# Designing a helical minibinder against a DUF1617 protein

The starting design was a 73-residue minibinder with two helices, set against a DUF1617 family protein from Ligilactobacillus, or possibly one domain of it. All structures and binding outcomes here were computed by a predictive model, not measured.

Target sequence: MQTLEFKNYELAPIANFLGELKLKARASRGRSKLFKLIFDKNKEYNEELDDVRKAYYETDGNGNFKMENGDRVLKKGGDVGKLNAELQEVMNEKAVINCTEYLEKFNALYQELLDYPYELDNQTALIYDLLMDELEKLEKEGN

Starting binder sequence: NIIEEIKKARRDLREFAEDLEDLEKAVEEILKKSGSSSAEKLEFAIFQISQAIQAVDDLLDVLDEAEKEERKR

Structure prediction before any mutation:
């Protein structure tokens, strides 16, 4: 099975990088498809974070957090330290994107990005490297 | 005092998150009415707004822990 793997907290920066790329129409299909897959994974990640929060904070009948004096209401025995440790665990879990249907599109995106013509600042260079490492793995496995 | 500063920051951040949520919904409505030529840019804008909400949620969790630690001192 051909996959791209990121940590959950990496999803948003990669999606932002993809969304800001200036690509010709021929190249943009792979970018657009990858962006939508990462968007969906980021939604799943955020839902998991909220599920973890709901184990520690009271909710109303609509699934919204209860508020008292502007603050969320901890459940009896709620431990904010444990909550934040669990949130950090979710942030560091792998998000796995199945790419089997899209190998040609993602390989084409990889090839276009190899000759990326713009200078990268340090933050953008880190995100570019993360994305390119995974695309490179995907290209090698598909060959 | 530090506890009161944390509480003020949480209140301000929650108000900001509410405004971002309203904006996200407004842009989602624009997307539903838009033609296909605008859809990708609007989807990216919605993603950027949702990312900002996520960052505020994460910071609120950190501030809750910071208050707990300060109350121990």
């Amino acid at each position: 099975m051909q996959t791209l793997e990121f940590k959950n907290y990496e999803l948003a920066p990669i999606a932002n990088f993809l969304g800001e790329l200036k690509l010709k129409a021929r190249a943009s299909r792979g970018r657009s498809k990858l962006f939508k897959l990462i968007f969906d994974k980021n939604k799943e990640y955020n839902e998991e974070l909220d599920d973890v929060r709901k184990a520690y904070y009271e909710t109303d009948g609509n699934g919204n957090f209860k508020m008292e004096n502007g603050d969320r209401v901890l459940k009896k025995g709620g431990d904010v330290g444990k909550l934040n440790a669990e949130l950090q665990e979710v942030m560091n879990e792998k998000a796995v994107i199945n790419c089997t249907e899209y190998l040609e599109k993602f390989n084409a995106l990889y090839q276009e990005l190899l000759d990326y013509p713009y200078e990268l600042d340090n933050q953008t260079a880190l995100i570019y490297d993360l994305l390119m490492d995974e695309l490179e793995k995907l290209e090698k496995e598909g060959n | 005092n530090i506890i009161e500063e944390i509480k003020k920051a949480r209140r301000d951040l929650r108000e900001f998150a509410e405004d971002l949520e309203d904006l996200e919904k407004a842009v989602e409505e624009i997307l539903k009415k838009s033609g296909s030529s605008s859809a990708e840019k609007l989807e990216f804008a919605i993603f950027q707004i949702s990312q900002a909400i996520q960052a505020v949620d994460d910071l609120l969790d950190v501030l809750d822990e910071a208050e707990k630690e300060e109350r121990k001192r």

Helix 2 made most of the contacts. Its Phe44 and Phe47 lay on the target's helices around Ala15, Asn16 and Phe35. Farther along, its Asp58, Asp61 and Asp64 formed salt bridges with the target's Arg53, Arg72 or both. From helix 1, Arg10 and Arg14 reached the target loop carrying Gly70 and Asp71.

Each step applied its changes to the running best, initially the starting design, and was compared with it.

## 1. Glu40Leu and Gln51Asn

Glu40Leu with Gln51Asn left predicted binding about the same, and neither was kept. On helix 2, Leu40 traded a hydrogen bond to target Ser32 for packing against Ser32 and Phe35. The shorter Asn51 left target Ala12 and hydrogen-bonded to Asn42, while binder Gln54 lost its bonds to target Asn42 and Asn46. Gains and losses may have cancelled.

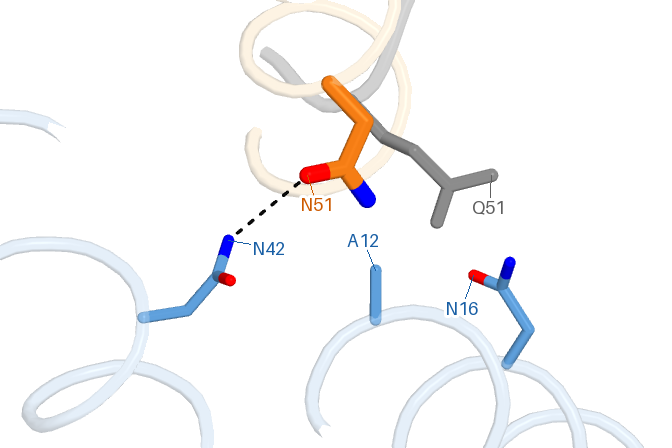
Gln51Asn beside target Ala12, Asn16 and Asn42, with the old side chain gray, the new one orange and target residues blue. Here and below, any dashes link polar atoms that lie close in one sampled model; the text goes by what most predictions agree on, which may be fewer bonds.

## 2. Arg14Val, Asp57Leu and Lys68Gln

With Arg14Val, Asp57Leu and Lys68Gln, predicted binding was far stronger, and this became the running best. Val14 gave up a hydrogen bond to the target's Gly70 backbone and settled against Met67. On helix 2, Asp57 had sat near target Asp50, whereas Leu57 rested on target Arg53. Gln68 exchanged a salt bridge with target Asp79 for contact with Val80.

Binder Lys7 also gained bonds to target Asn69 and Asp71. Less repulsion and more nonpolar contact plausibly contributed, though no single change can be credited.

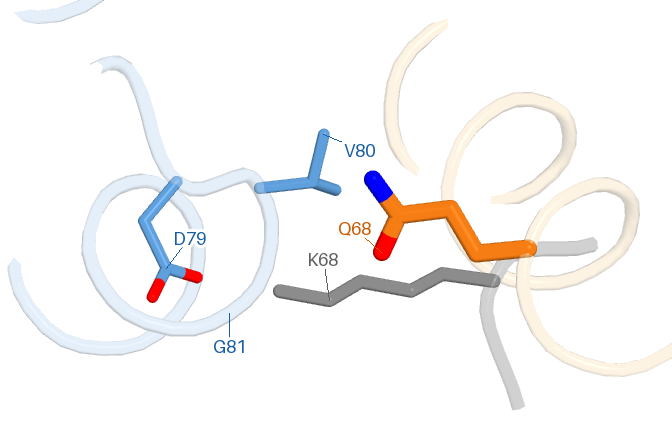
Lys68Gln with target Asp79, Val80 and Gly81.

## 3. Arg10Lys and Glu21Asp

Arg10Lys and Glu21Asp, both on helix 1, were expected to hurt greatly, leaving no reliable placement on the target. Arg10 had touched target Met67, hydrogen-bonded to the Gly70 backbone and paired with Asp71, while Glu21 only grazed target Asn64. Lysine keeps the charge but lacks arginine's broad hydrogen-bonding tip, which may have mattered in this setting.

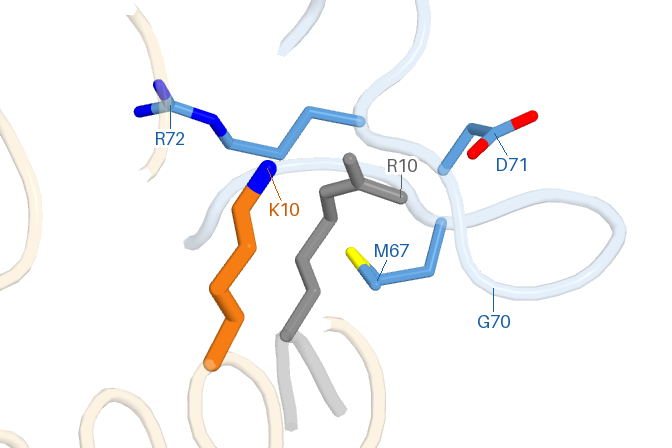
Arg10Lys laid onto the earlier design's pose, with target Met67, Gly70, Asp71 and Arg72.

## 4. Gln48Met and Asp61Gly

Gln48Met plus Asp61Gly made predicted binding much weaker, with no dependable bound arrangement. Gln48 had no consistent partner, but Asp61 had bridged the target's Arg53 and Arg72 and touched Leu87. Glycine removes that charge and tends to loosen helices, making it the likelier cause.

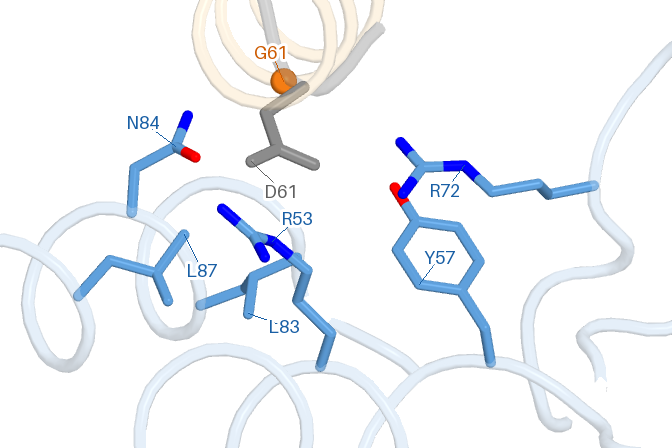
Asp61Gly among target Arg53, Tyr57, Arg72, Leu83, Asn84 and Leu87.

## 5. Phe47His and Gln51Ser

After Phe47His and Gln51Ser, predicted binding fell sharply and the binder's position became uncertain. Phe47 had covered the target's Ala12, Ala15, Asn16, Phe35 and Phe39. Polar histidine probably suited this mostly oily patch poorly, and serine may have been too short to replace Gln51 against target Ala12 and Asn42.

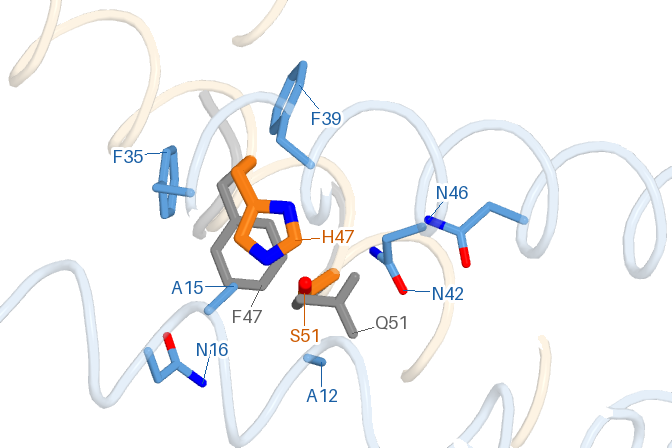
Phe47His and Gln51Ser laid onto the earlier pose, with target Ala12, Ala15, Asn16, Phe35, Phe39, Asn42 and Asn46.

## 6. Lys7Glu, Glu40Gln and Arg71Gln

Lys7Glu, Glu40Gln and Arg71Gln were together expected to hurt badly, and no trustworthy complex emerged. Lys7 had bonded to the target's Asn69 backbone and Asp71, so reversing its charge could have turned attraction into repulsion. Glu40 had hydrogen-bonded to target Ser32, and binder Arg71 had no regular contact.

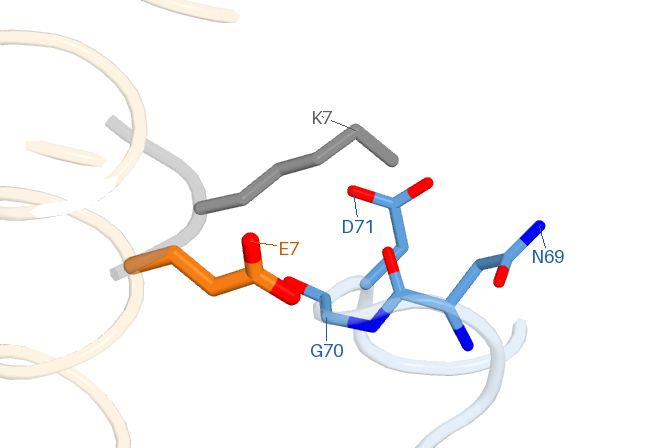
Lys7Glu laid onto the earlier pose, with target Asn69, Gly70 and Asp71.

## 7. Arg11Leu and Asp61Thr

Arg11Leu with Asp61Thr gave weaker predicted binding. Leu11 lost the contact arginine had made with target Gly70. Thr61 hydrogen-bonded to target Gln88 but gave up the salt bridges to Arg53 and Arg72. As in step 4, this suggested that position 61 benefits from a negative charge.

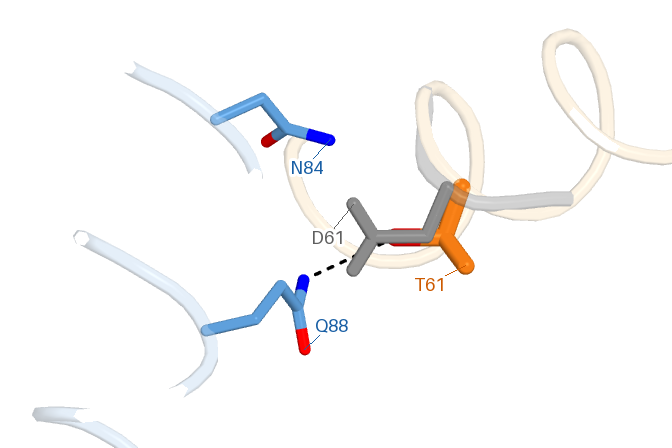
Asp61Thr with target Asn84 and Gln88, the old binder laid onto the new pose.

## 8. Val14Asn, Phe47Met and Glu65Arg

The combination of Val14Asn, Phe47Met and Glu65Arg was expected to hurt. The binder shifted, and Met47 lay against target Phe39, Asn42 and Lys43, away from the alanines that phenylalanine had covered. Asn14 kept target Met67 and added a bond to the Gly70 backbone, while Arg65 swapped a hydrogen bond to target Asn84 for contact with Val80. Binder Lys7 lost its hold on the loop, so the shift may have cost more than the new contacts returned.

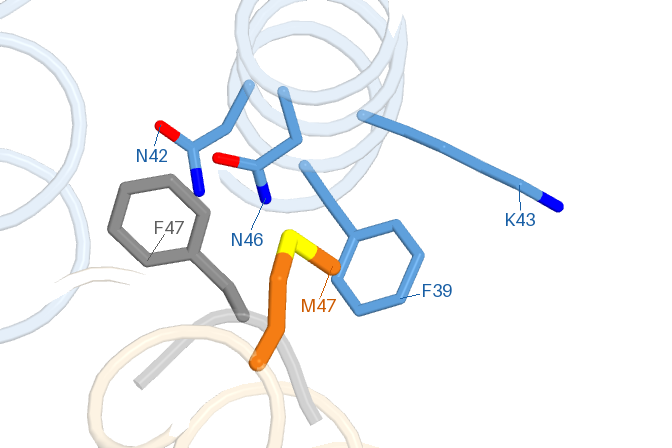
Phe47Met with target Phe39, Asn42, Lys43 and Asn46, the old binder laid onto the new pose.

## 9. Glu21Gln and Glu43Tyr

With Glu21Gln and Glu43Tyr, predicted binding was far weaker, and the model could not place the binder reliably. Glu21 had only brushed target Asn64, and Glu43 target Lys36 and Phe39. Such light contacts do not explain the loss.

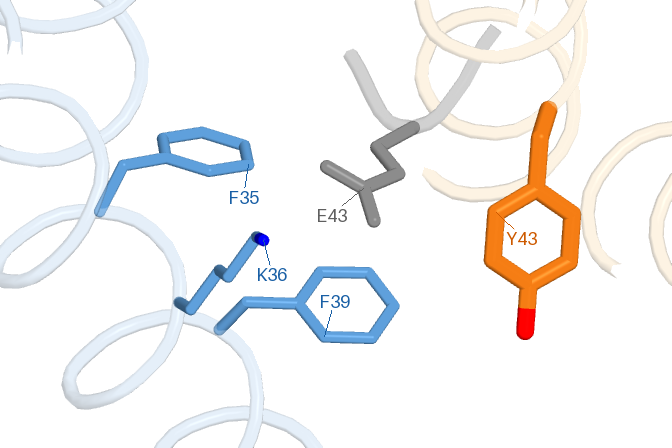
Glu43Tyr laid onto the earlier pose, with target Phe35, Lys36 and Phe39.

## 10. Glu40Asp, Gln48Phe and Gln68Thr

Glu40Asp, Gln48Phe and Gln68Thr greatly weakened predicted binding and left the docking unresolved. Shorter side chains might have missed target Ser32 from position 40 and Val80 from position 68. Phenylalanine added bulk where Gln48 had no lasting contact. These effects could not be separated.

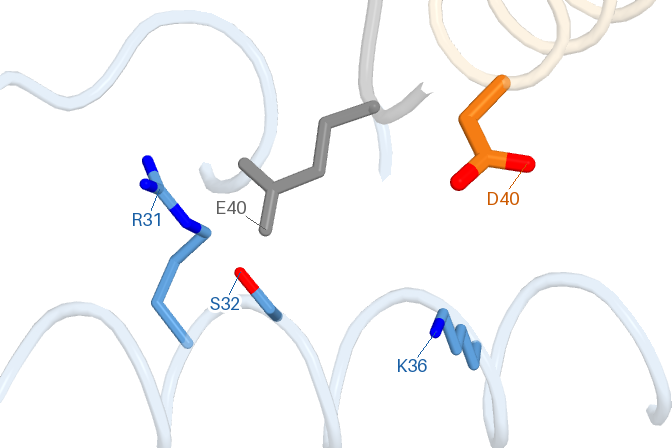
Glu40Asp laid onto the earlier pose, with target Arg31, Ser32 and Lys36.

## 11. Arg10His, Glu18Phe and Glu43Val

Arg10His, Glu18Phe and Glu43Val were expected to hurt severely, with no credible binding position. Histidine, shorter and mostly neutral, probably could not reproduce Arg10's bonds to target Gly70 and Asp71. The other changes put hydrophobic groups in place of acids near target Asn64 and Lys36, and may share the blame.

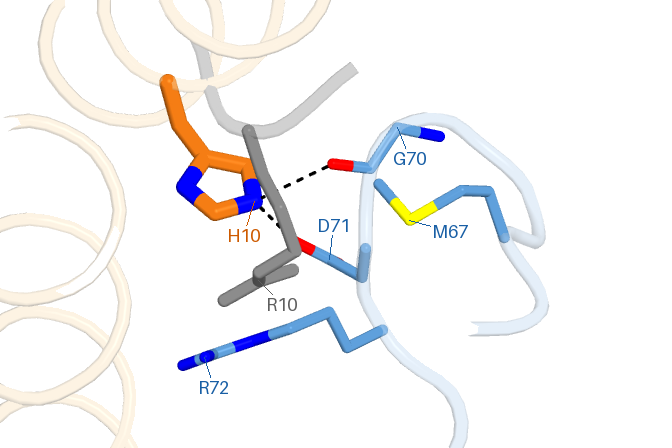
Arg10His with target Met67, Gly70, Asp71 and Arg72.

## 12. Arg11Val and Glu65Gln

Arg11Val and Glu65Gln strengthened predicted binding, and both entered the running best. Val11 preserved the contact with target Gly70 that leucine had lost in step 7. Gln65 retained the hydrogen bond to target Asn84 and added packing on Val80. A neutral amide may sit more easily than an acid beside that nonpolar residue.

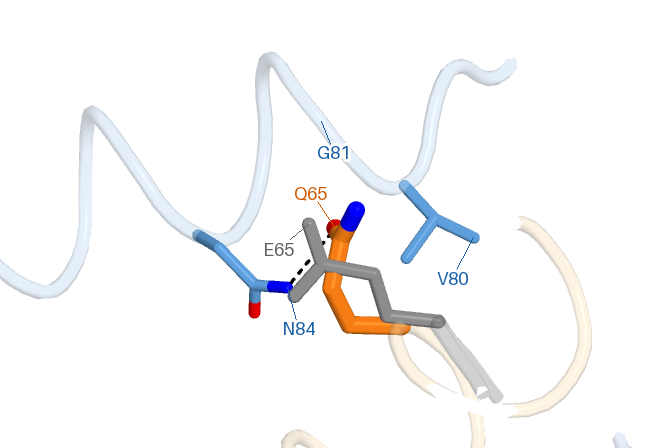
Glu65Gln with target Val80, Gly81 and Asn84.

## 13. Lys7Arg and Arg10Asp

Lys7Arg paired with Arg10Asp was expected to help, and the pair was carried forward. Arg7 kept the salt bridge to target Asp71 and lay against Gly70, replacing a bond to the Asn69 backbone. Asp10 lost arginine's loop contacts and put a like charge near target Asp71, as binder Asp64 now did too.

The contacts explain this only partly. Binder Arg71 gained a salt bridge to target Asp71 and, with Arg7, may have compensated. Despite steps 3 and 11, Arg10 was replaceable in this context.

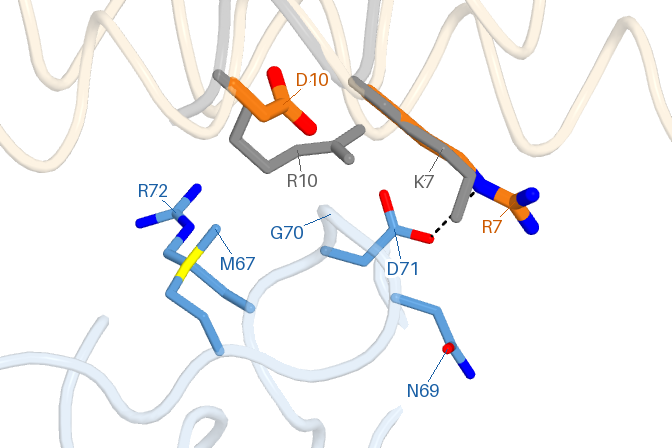
Arg10Asp and Lys7Arg with target Met67, Asn69, Gly70, Asp71 and Arg72.

## 14. Arg7Gln, Gln48Asn and Asp64Leu

Following Arg7Gln, Gln48Asn and Asp64Leu, predicted binding dropped steeply and no convincing complex formed. Gln7 removed a positive partner for target Asp71, perhaps especially costly with binder Asp10 nearby. Leu64 could not make aspartate's bonds to target Tyr57 and Arg72. Gln48 still had no stable contact to lose.

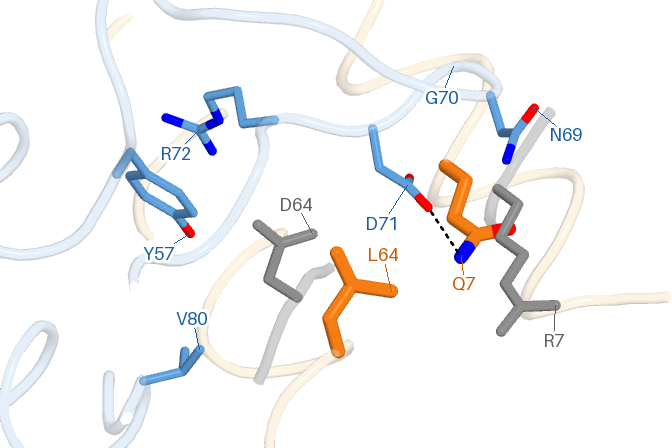
Asp64Leu and Arg7Gln with target Tyr57, Asn69, Gly70, Asp71, Arg72 and Val80.

## 15. Glu43Arg and Asp64Asn

Glu43Arg and Asp64Asn made predicted binding much weaker, leaving the binder's placement in doubt. Arg43 brought a positive charge to a site bordering target Lys36, where repulsion was plausible. Asn64 removed the charge that had paired with target Arg72, but also a like charge near Asp71, so its share was unclear.

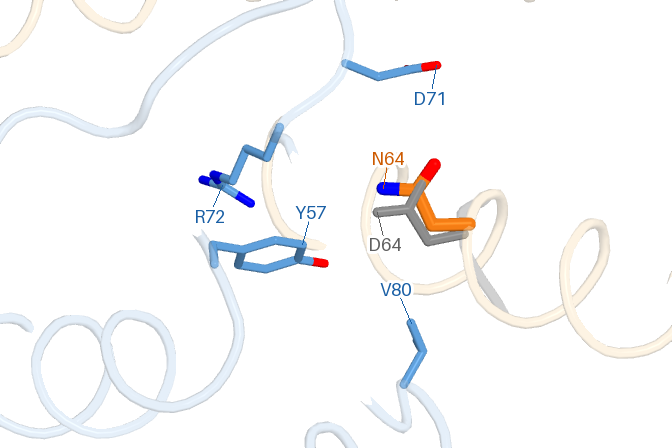
Asp64Asn with target Tyr57, Asp71, Arg72 and Val80.

## 16. Phe47Leu and Asp64Ala

Phe47Leu with Asp64Ala gave stronger predicted binding and became the running best. Leu47 covered the same target patch as phenylalanine, so an aromatic ring was unnecessary. Ala64 kept contact with target Val80, shedding both the bonds to Tyr57 and Arg72 and the repulsion from Asp71. Binder Glu40 also gained a salt bridge to target Arg31.

Asp64's bonds were therefore dispensable here. Steps 14 and 15 may have reflected their other changes, or a preference for a small residue at 64.

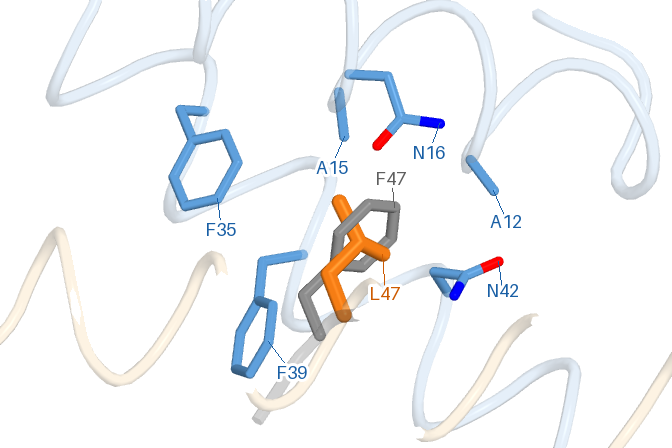
Phe47Leu with target Ala12, Ala15, Asn16, Phe35, Phe39 and Asn42.

## 17. Glu28Asp and Leu60Gln

Glu28Asp and Leu60Gln were expected to hurt and were not kept. On helix 1, Asp28 lost glutamate's salt bridge to target Lys43, probably through shorter reach. Gln60 rested against target Arg72 in place of a backbone hydrogen bond. Binder Gln68 gained backbone bonds to target Gly78 and Val80, but binder Arg7 and Val14 lost some packing on the loop.

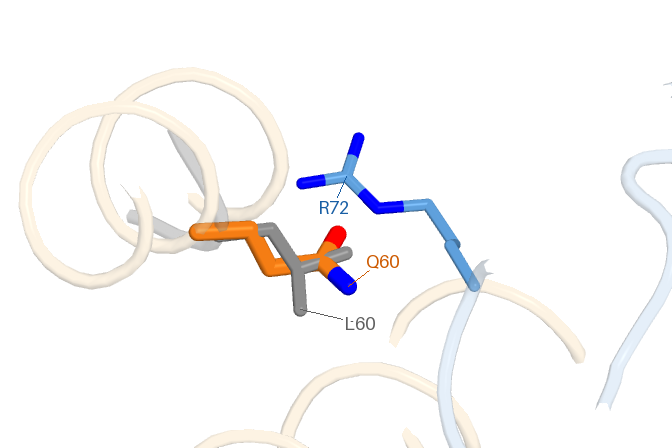
Leu60Gln with target Arg72.

## The final design

The overall best came from step 16. It carried Lys7Arg, Arg10Asp, Arg11Val, Arg14Val, Phe47Leu, Asp57Leu, Asp64Ala, Glu65Gln and Lys68Gln. Its predicted binding was far stronger than the starting design's, and its interface was modelled with confidence.

Final binder sequence: NIIEEIRKADVDLVEFAEDLEDLEKAVEEILKKSGSSSAEKLEFAILQISQAIQAVLDLLDVLAQAEQEERKR

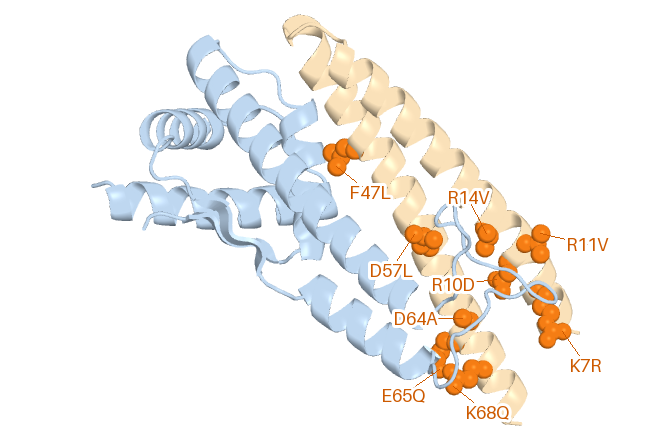
The final complex, with the target pale blue, the binder pale orange and side chains that differ from the start as orange spheres.

## What this target wants

Because changes always came in groups, preferences at single positions are inferences. On helix 2, the predictions favored a hydrophobic anchor, with Phe44 and leucine or phenylalanine at 47 covering the target's Ala15, Asn16 and Phe35 region. They also favored Asp61 between target Arg53 and Arg72, with Asp58 and Leu57 alongside. Near target Val80, the best design used small Ala64 and neutral Gln65.

On helix 1, the predictions favored a positive residue at 7 for target Asp71, valines at 11 and 14 against the loop's Gly70 and Met67, and a full-length glutamate at 28 for target Lys43.

The changes to avoid are those that remove the charge at 7 or 61, or put histidine or methionine at 47. Binder Glu21, Glu43 and Gln48 also deserve caution: their contacts were light or absent when they were changed, yet every variant that replaced one was predicted to bind far more weakly.